# Mutations in a minibinder against a Campylobacter TonB-dependent receptor

The target was a TonB-dependent receptor from Campylobacter.

Target sequence: MKKSLLVLTTLGFALSLNAADLTDTCKSYFSDIDKMVEAYKKAGQEQQVKIYEDQKKQSMDQLAALPKEQQDTTCKQAKEMFAQVMEQMKKQGLLK

Starting binder sequence: EEQVMKFIDFTIILAYVGVAEAIVRRLLAKGRRTEEQERLIRRARRIIRKFRRYQRGNPTVAELKDLLNQVDSVVRAMLRAQ

The two are predicted to dock like this:
């Protein structure tokens, strides 16, 4: 009984911290990544999609633990780095 | 902090690998390729294999940044040769 309660408390804590504590900049970054992952699904890269999904969850948890200013700085830099690749993916027909 | 930077680097490399694979497939679908194109395909395949090894391992941030530079360089070179 008490072990089950501890598991439920831990699980609920982690779930409530992942998305709700991210800044809009970081939410936008993960939205951009999700577009890329969808392209990988269409290309049959299922194993790579699973690896990404596991890494995404860990990254969201770590970002949510940072001060919001640091979240924004980190995700703005990440979005800038990713924007060039997204442009190439669109040119190659991998993104719409 | 370091784990977040690794995730960001992995994600960008994964996207570049997708672009590289698409260009390689298009080049291979042609009946004839230049020597430069064949060299770039071999280079791209080596980089992609290294990325897949890194996905299964625990590379350093420095190793990931080096790989990111390599994949970016080969993609740009293949686009110019296309």
């Amino acid at each position: 009984m008490k072990k089950s309660l501890l598991v439920l408390t831990t699980l609920g804590f982690a779930l409530s911290l992942n998305a709700a504590d991210l800044t809009d900049t970081c939410k936008s970054y993960f939205s951009d990544i999700d577009k890329m992952v969808e392209a990988y699904k269409k290309a049959g890269q299922e194993q790579q999609v699973k690896i990404y999904e596991d890494q995404k969850k860990q990254s969201m948890d770590q970002l949510a633990a940072l001060p919001k200013e640091q979240q924004d700085t980190t995700c703005k830099q990440a979005k800038e780095m990713f924007a060039q690749v997204m442009e190439q993916m669109k040119k190659q027909g991998l993104l719409k | 902090e370091e784990q977040v930077m690794k995730f960001i680097d992995f994600t960008i490399i994964l996207a570049y690998v997708g672009v590289a694979e698409a260009i390689v497939r298009r080049l291979l679908a042609k009946g004839r390729r230049t020597e430069e194109q064949e060299r770039l395909i071999r280079r791209a395949r080596r980089i992609i294999r290294k990325f897949r090894r890194y996905q299964r391992g625990n590379p350093t941030v420095a190793e990931l940044k080096d790989l990111l530079n390599q994949v970016d360089s080969v993609v740009r070179a293949m686009l110019r040769a296309q």

All structures and outcomes below were computed by a predictive model, and none was measured in an experiment.

Mutant 1. Q3E changed a residue in binder helix 1 that only grazed target Q62. The model found the mutant about as likely to bind as the starting design, which remained the parent sequence. E3 was equally peripheral, probably leaving its added charge little to act on.

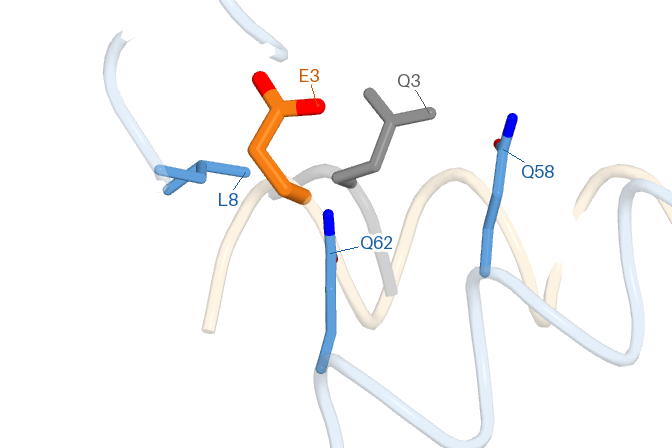
Q3E near target Q58 and Q62, with the old side chain gray, the new one orange and target residues blue. Only one of the repeated predictions is pictured each time, with dashes for its possible hydrogen bonds; the text counts only contacts that most of the models share.

Mutant 2. L68F replaced a helix 3 leucine that scarcely reached target M81. By the model, this mutant was far more likely to bind, and it became the parent sequence. F68 lay against target M81, Q84 and V85, while binder I12 gained contact with target A78 and F82. The broad ring probably covered a largely nonpolar patch that leucine could not span.

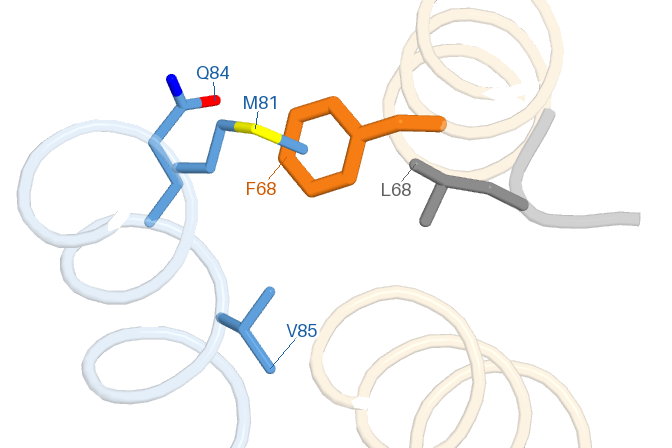
L68F beside target M81, Q84 and V85.

Mutant 3. F68Q exchanged the ring resting on target M81, Q84 and V85 for a polar amide. Binding was predicted to be far less likely. Q68 only brushed target M81, the binder shifted, and the backbone of its A15 hydrogen-bonded to target Y40 instead of Y52. This suggested that the ring helped hold the whole binder in position.

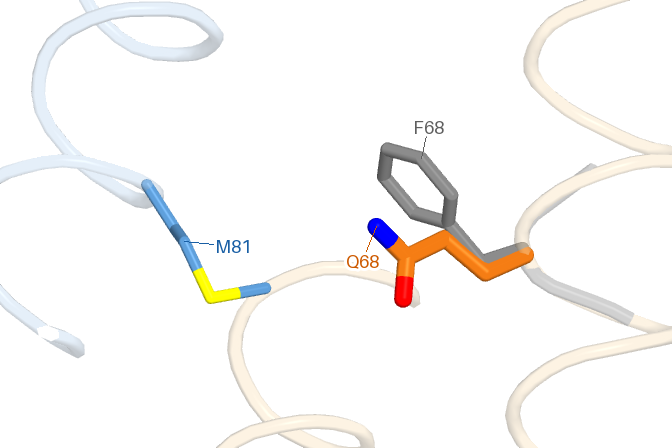
F68Q near target M81, with the old binder overlaid on the new pose.

Mutant 4. A15K, K65I and L79K were combined. In helix 1, A15 had made a backbone hydrogen bond to target Y52. In helix 3, K65 had bonded to target Q77 and touched M81, and L79 had skimmed target Q88 and Q92. The model judged the mutant far less likely to bind and could not place it reliably. A long, charged side chain at position 15 may have fitted poorly among nonpolar target residues, but no mutation was tested alone.

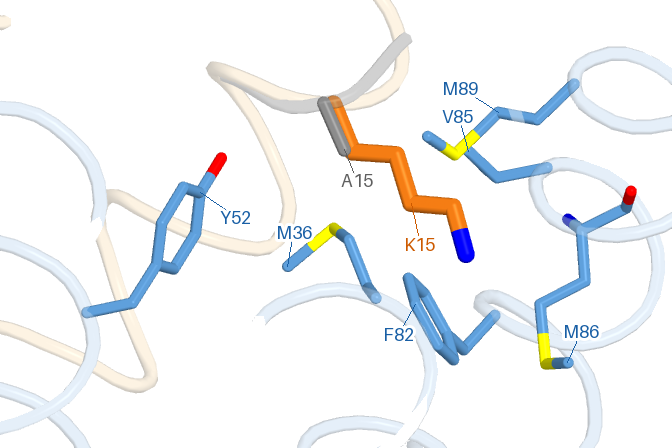
A15K overlaid on the parent pose, near target M36, Y52, F82 and V85.

Mutant 5. V19L lengthened a helix 1 side chain seated against target Q88 and M89. The mutant was much less likely to bind, according to the model. In a shifted pose, L19 touched target Q88 and Q92, left M89 and formed a backbone hydrogen bond to Y40. The site apparently suited valine's compact shape, so that even a similar hydrophobic residue displaced the helix.

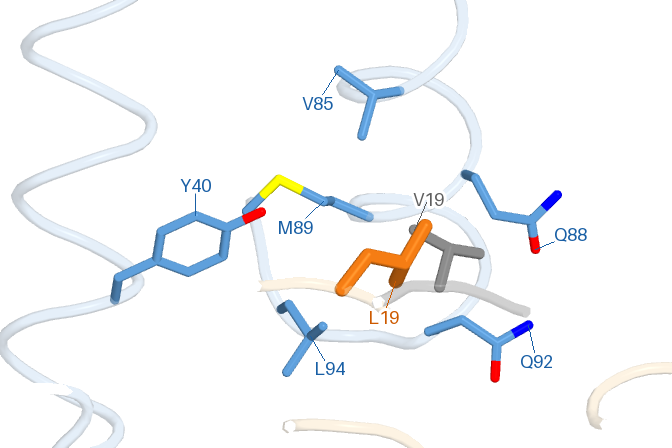
V19L among target Y40, Q88, M89 and Q92.

Mutant 6. Y16S removed a helix 1 aromatic ring that lay across target V85 and Q88. The predicted likelihood of binding fell sharply, and no dependable arrangement of the complex emerged. Serine was presumably too short and polar to cover that surface.

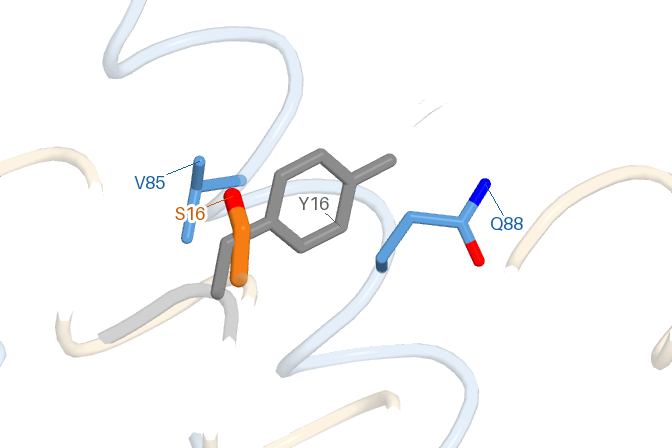
Y16S overlaid on the parent pose, beside target V85 and Q88.

Mutant 7. Y16D put an acid in place of the same tyrosine on target V85 and Q88. The model rated binding far less likely. D16 reached only V85, and binder A15 lost its bond to target Y52. Together with the serine result, this pointed to a need for a large, mostly nonpolar face here.

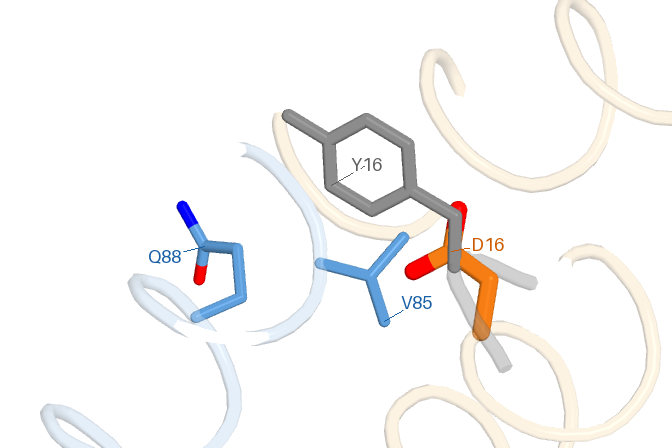
Y16D beside target V85 and Q88.

Mutant 8. A15I enlarged the alanine whose backbone bonded to target Y52. This mutant was far less likely to bind in the model, which gave it no trustworthy placement. Since isoleucine added bulk without charge, crowding where helix 1 met the target was the simplest explanation.

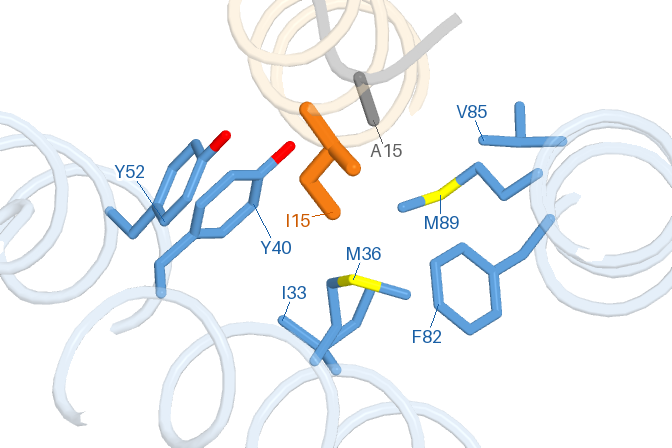
A15I among target M36, Y52, F82 and V85.

Mutant 9. F7N replaced a helix 1 phenylalanine that leaned on target Q58 and Q62. The model found it more likely to bind, and it became the parent sequence. N7 hydrogen-bonded to target Q62, with no contact changes elsewhere. An amide, able to donate and accept hydrogen bonds, probably matched this polar patch better than a hydrophobic ring.

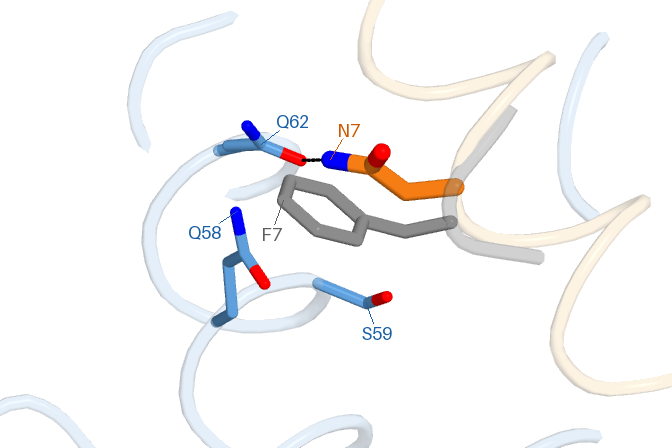
F7N near target Q58, S59 and Q62.

Mutant 10. E1S, L14R and R26K were made together. The terminal E1 had grazed target L66 and Q70, while in helix 1, L14 had touched target Y52 and R26 had bonded to target Q92. Binding became more likely by the model, and all three mutations entered the parent sequence. S1 rested on target L66, R14 spanned target I51 and Y52, and K26 bonded to both the side chain and backbone of target Q92. Binder R76 also gained a hydrogen bond to target Q84. Any of these additions could have contributed.

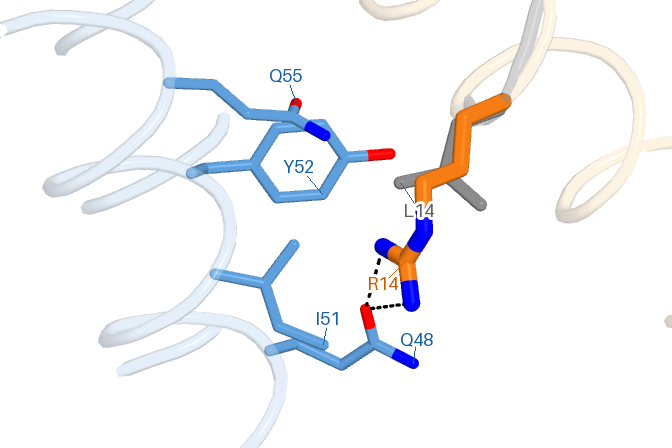
L14R near target Q48, I51, Y52 and Q55.

Mutant 11. F68R substituted arginine for the phenylalanine on target M81 and Q84. The model considered the mutant far less likely to bind. R68 retained only M81, and binder I8, I12 and K65 lost contact with target L63, Y29 and M81, respectively. A flexible, charged chain seemed a poor substitute for a flat, nonpolar ring.

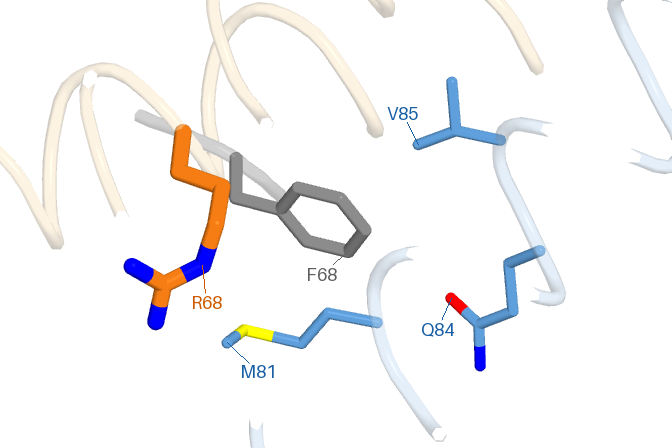
F68R beside target M81, Q84 and V85.

Mutant 12. V4T introduced a hydroxyl early in helix 1, where valine touched target Q62 and L63. The predicted likelihood of binding was essentially unchanged, and the parent sequence was kept. T4 preserved those contacts and reached target L66, probably because threonine shares valine's branched shape.

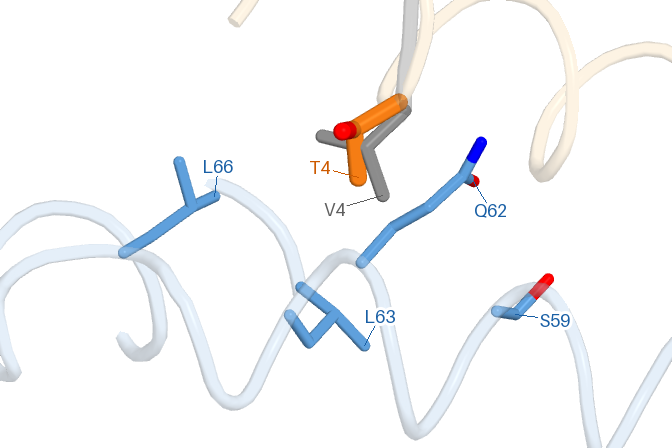
V4T near target Q62, L63 and L66.

Mutant 13. R14M, I23H and F68I were combined. R14 had touched target I51 and Y52, I23 in helix 1 had met target Q92, and F68 had covered target M81 and Q84. By the model, the mutant was less likely to bind. M14 and H23 kept their partners and added hydrogen bonds, whereas I68 made no lasting contact. Loss of the ring was a plausible cause, though it was not isolated here.

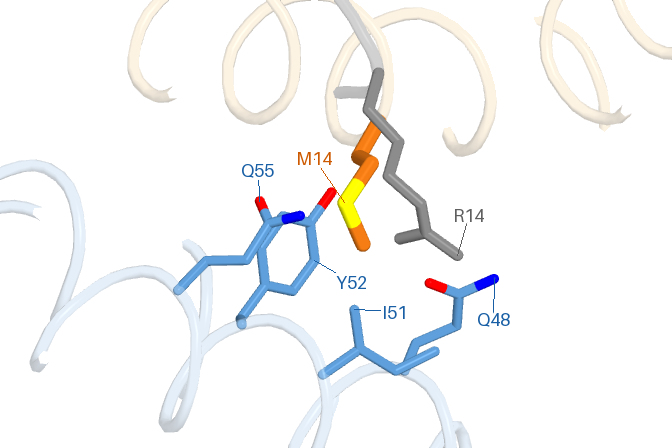
R14M near target Q48, I51, Y52 and Q55.

Mutant 14. I8S and D9A in helix 1 accompanied F68W. I8 had sat against target L63 and A78, D9 against target M81, and F68 against target M81 and Q84. The modelled chance of binding dropped steeply. S8 merely brushed target Y29 and T74, and A9 had no stable partner, although W68 covered target M81, Q84 and V85. Lost hydrophobic packing at position 8 may have mattered, but the other mutations could not be excluded.

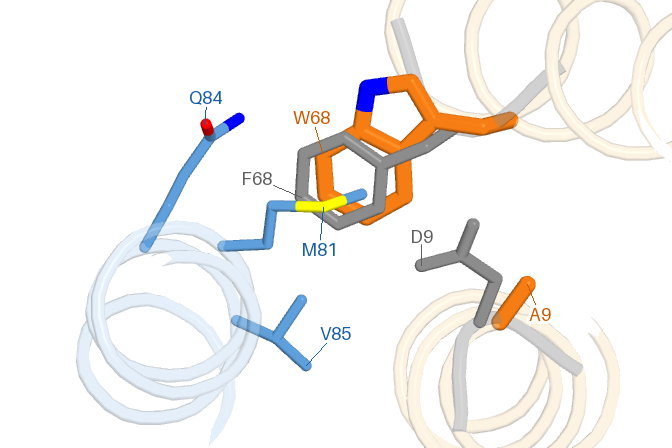
F68W and D9A near target M81, Q84 and V85.

Mutant 15. A15V was joined by D72E and V75F in helix 3. A15 had touched target M36 and bonded to Y52, D72 had skimmed target Q84, and V75 had rested on target Q88. Binding was far less likely in the model, and the binder's position was uncertain. Crowding at position 15 would agree with A15I, although the helix 3 mutations also added bulk.

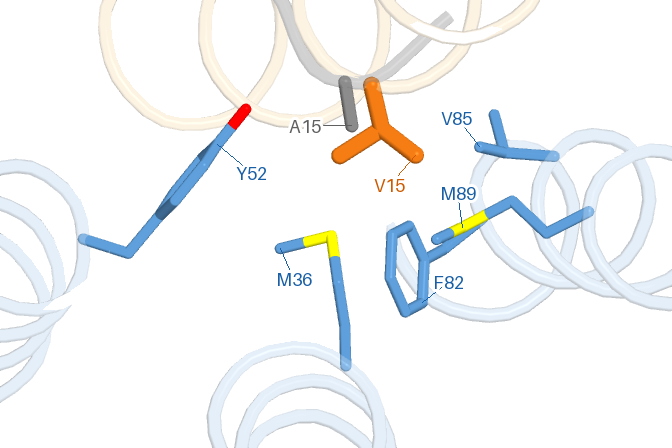
A15V overlaid on the parent pose, near target M36, Y52, F82 and V85.

Mutant 16. D9L, F10L and T11M altered consecutive helix 1 residues. D9 had touched target M81, F10 had lacked a regular partner, and T11 had met target Y52 and bonded to Q55. The mutant was about as likely to bind by the model and was not carried forward. L9 stayed on target M81, L10 remained free, and M11 reached target I33, Y52, Q55 and K56. The wider packing may have been offset by losses, including the hydrogen bond.

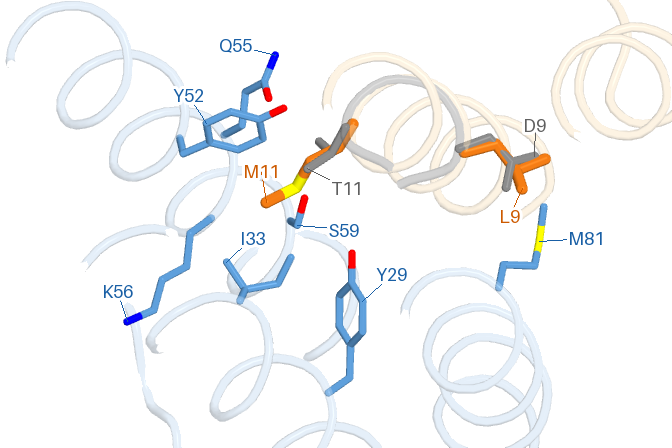
T11M and D9L with target I33, Y52, Q55, K56 and M81.

Mutant 17. K65R changed the lysine that bonded to target Q77 and lay along M81. The model saw binding as neither more nor less likely, so the parent sequence stood. R65 made the same contacts, presumably because both residues offer a long stem with a positive, hydrogen-bonding tip.

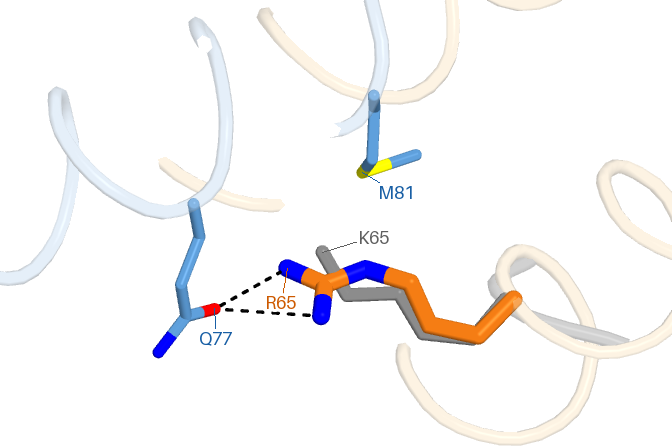
K65R beside target Q77 and M81.

Mutant 18. M5Q, N7G and R14I all fell in helix 1. M5 had touched target T74, N7 had bonded to target Q62, and R14 had lain on target I51 and Y52. The combination was predicted to be far less likely to bind. Q5 only grazed target T74 and Q77, the G7 backbone bonded to target Q55 and S59, and I14 traded target I51 for Q55. Binder A15 also lost its bond to target Y52. Glycine may have loosened the helix, but the individual effects were unresolved.

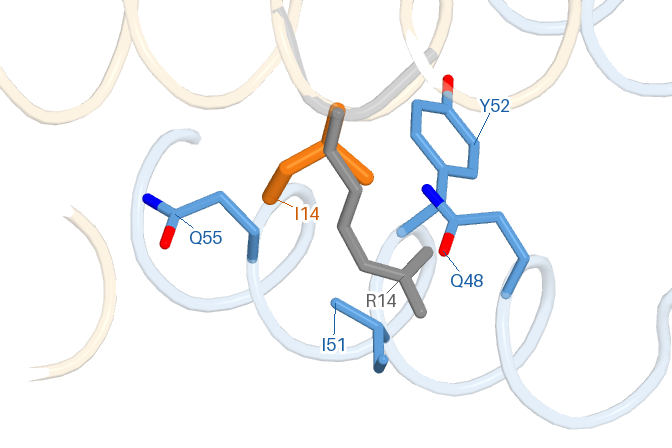
R14I near target I51, Y52 and Q55, with the old binder overlaid on the new pose.

Mutant 19. T11P, G31P and L79S were combined. T11 had touched target Y52 and bonded to Q55, the loop residue G31 had made no consistent contact, and L79 had skimmed target Q88, K91 and Q92. Binding was about equally likely in the model, and the mutations were not retained. P11 stayed against target Y52 and Q55, with a backbone bond to Y52, while binder S79 and Q82 bonded to target Q92. These bonds may have balanced proline's usual cost in a helix.

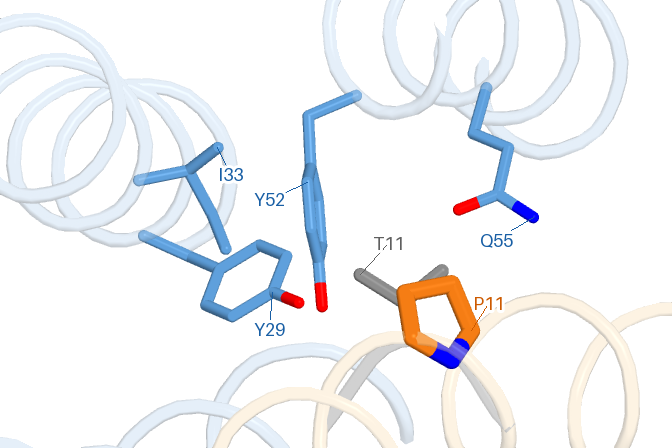
T11P near target Y29, I33, Y52 and Q55.

The best design overall was mutant 10, which carried E1S, F7N, L14R, R26K and L68F. By the model, it was far more likely to bind than the starting design, and its interface was predicted with confidence.

Final binder sequence: SEQVMKNIDFTIIRAYVGVAEAIVRKLLAKGRRTEEQERLIRRARRIIRKFRRYQRGNPTVAELKDLFNQVDSVVRAMLRAQ

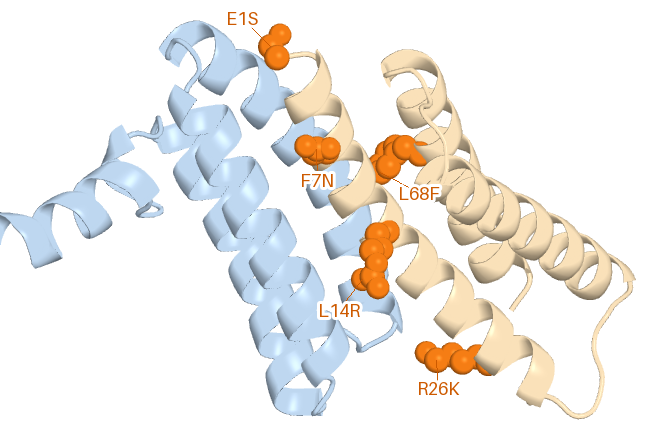
The final complex, with the target pale blue, the binder pale orange and side chains that differ from the start as orange spheres.

The predictions favored a binder that laid helix 1 closely along the target, supported by helix 3. The clearest preferences were for phenylalanine at binder position 68, over target M81 and Q84, and tyrosine at 16, over target V85 and Q88. Beside these rings, the model favored compact residues: alanine at 15, near target M36 and Y52, and valine at 19, against target Q88 and M89. Binder I8 and I12 extended the hydrophobic contact around target A78, although neither was mutated alone.

Around this core, the predictions favored polar partners for the target's glutamines, most clearly asparagine at binder position 7 for target Q62. Binder S1, R14 and K26 were favored as a group, and either lysine or arginine at 65 served target Q77. Binder positions 3, 4 and 11 tolerated the substitutions tried. The changes to avoid, by the model, were extra bulk at 15 or 19, a small polar or acidic residue at 16, and an aliphatic, polar or charged chain in place of the ring at 68.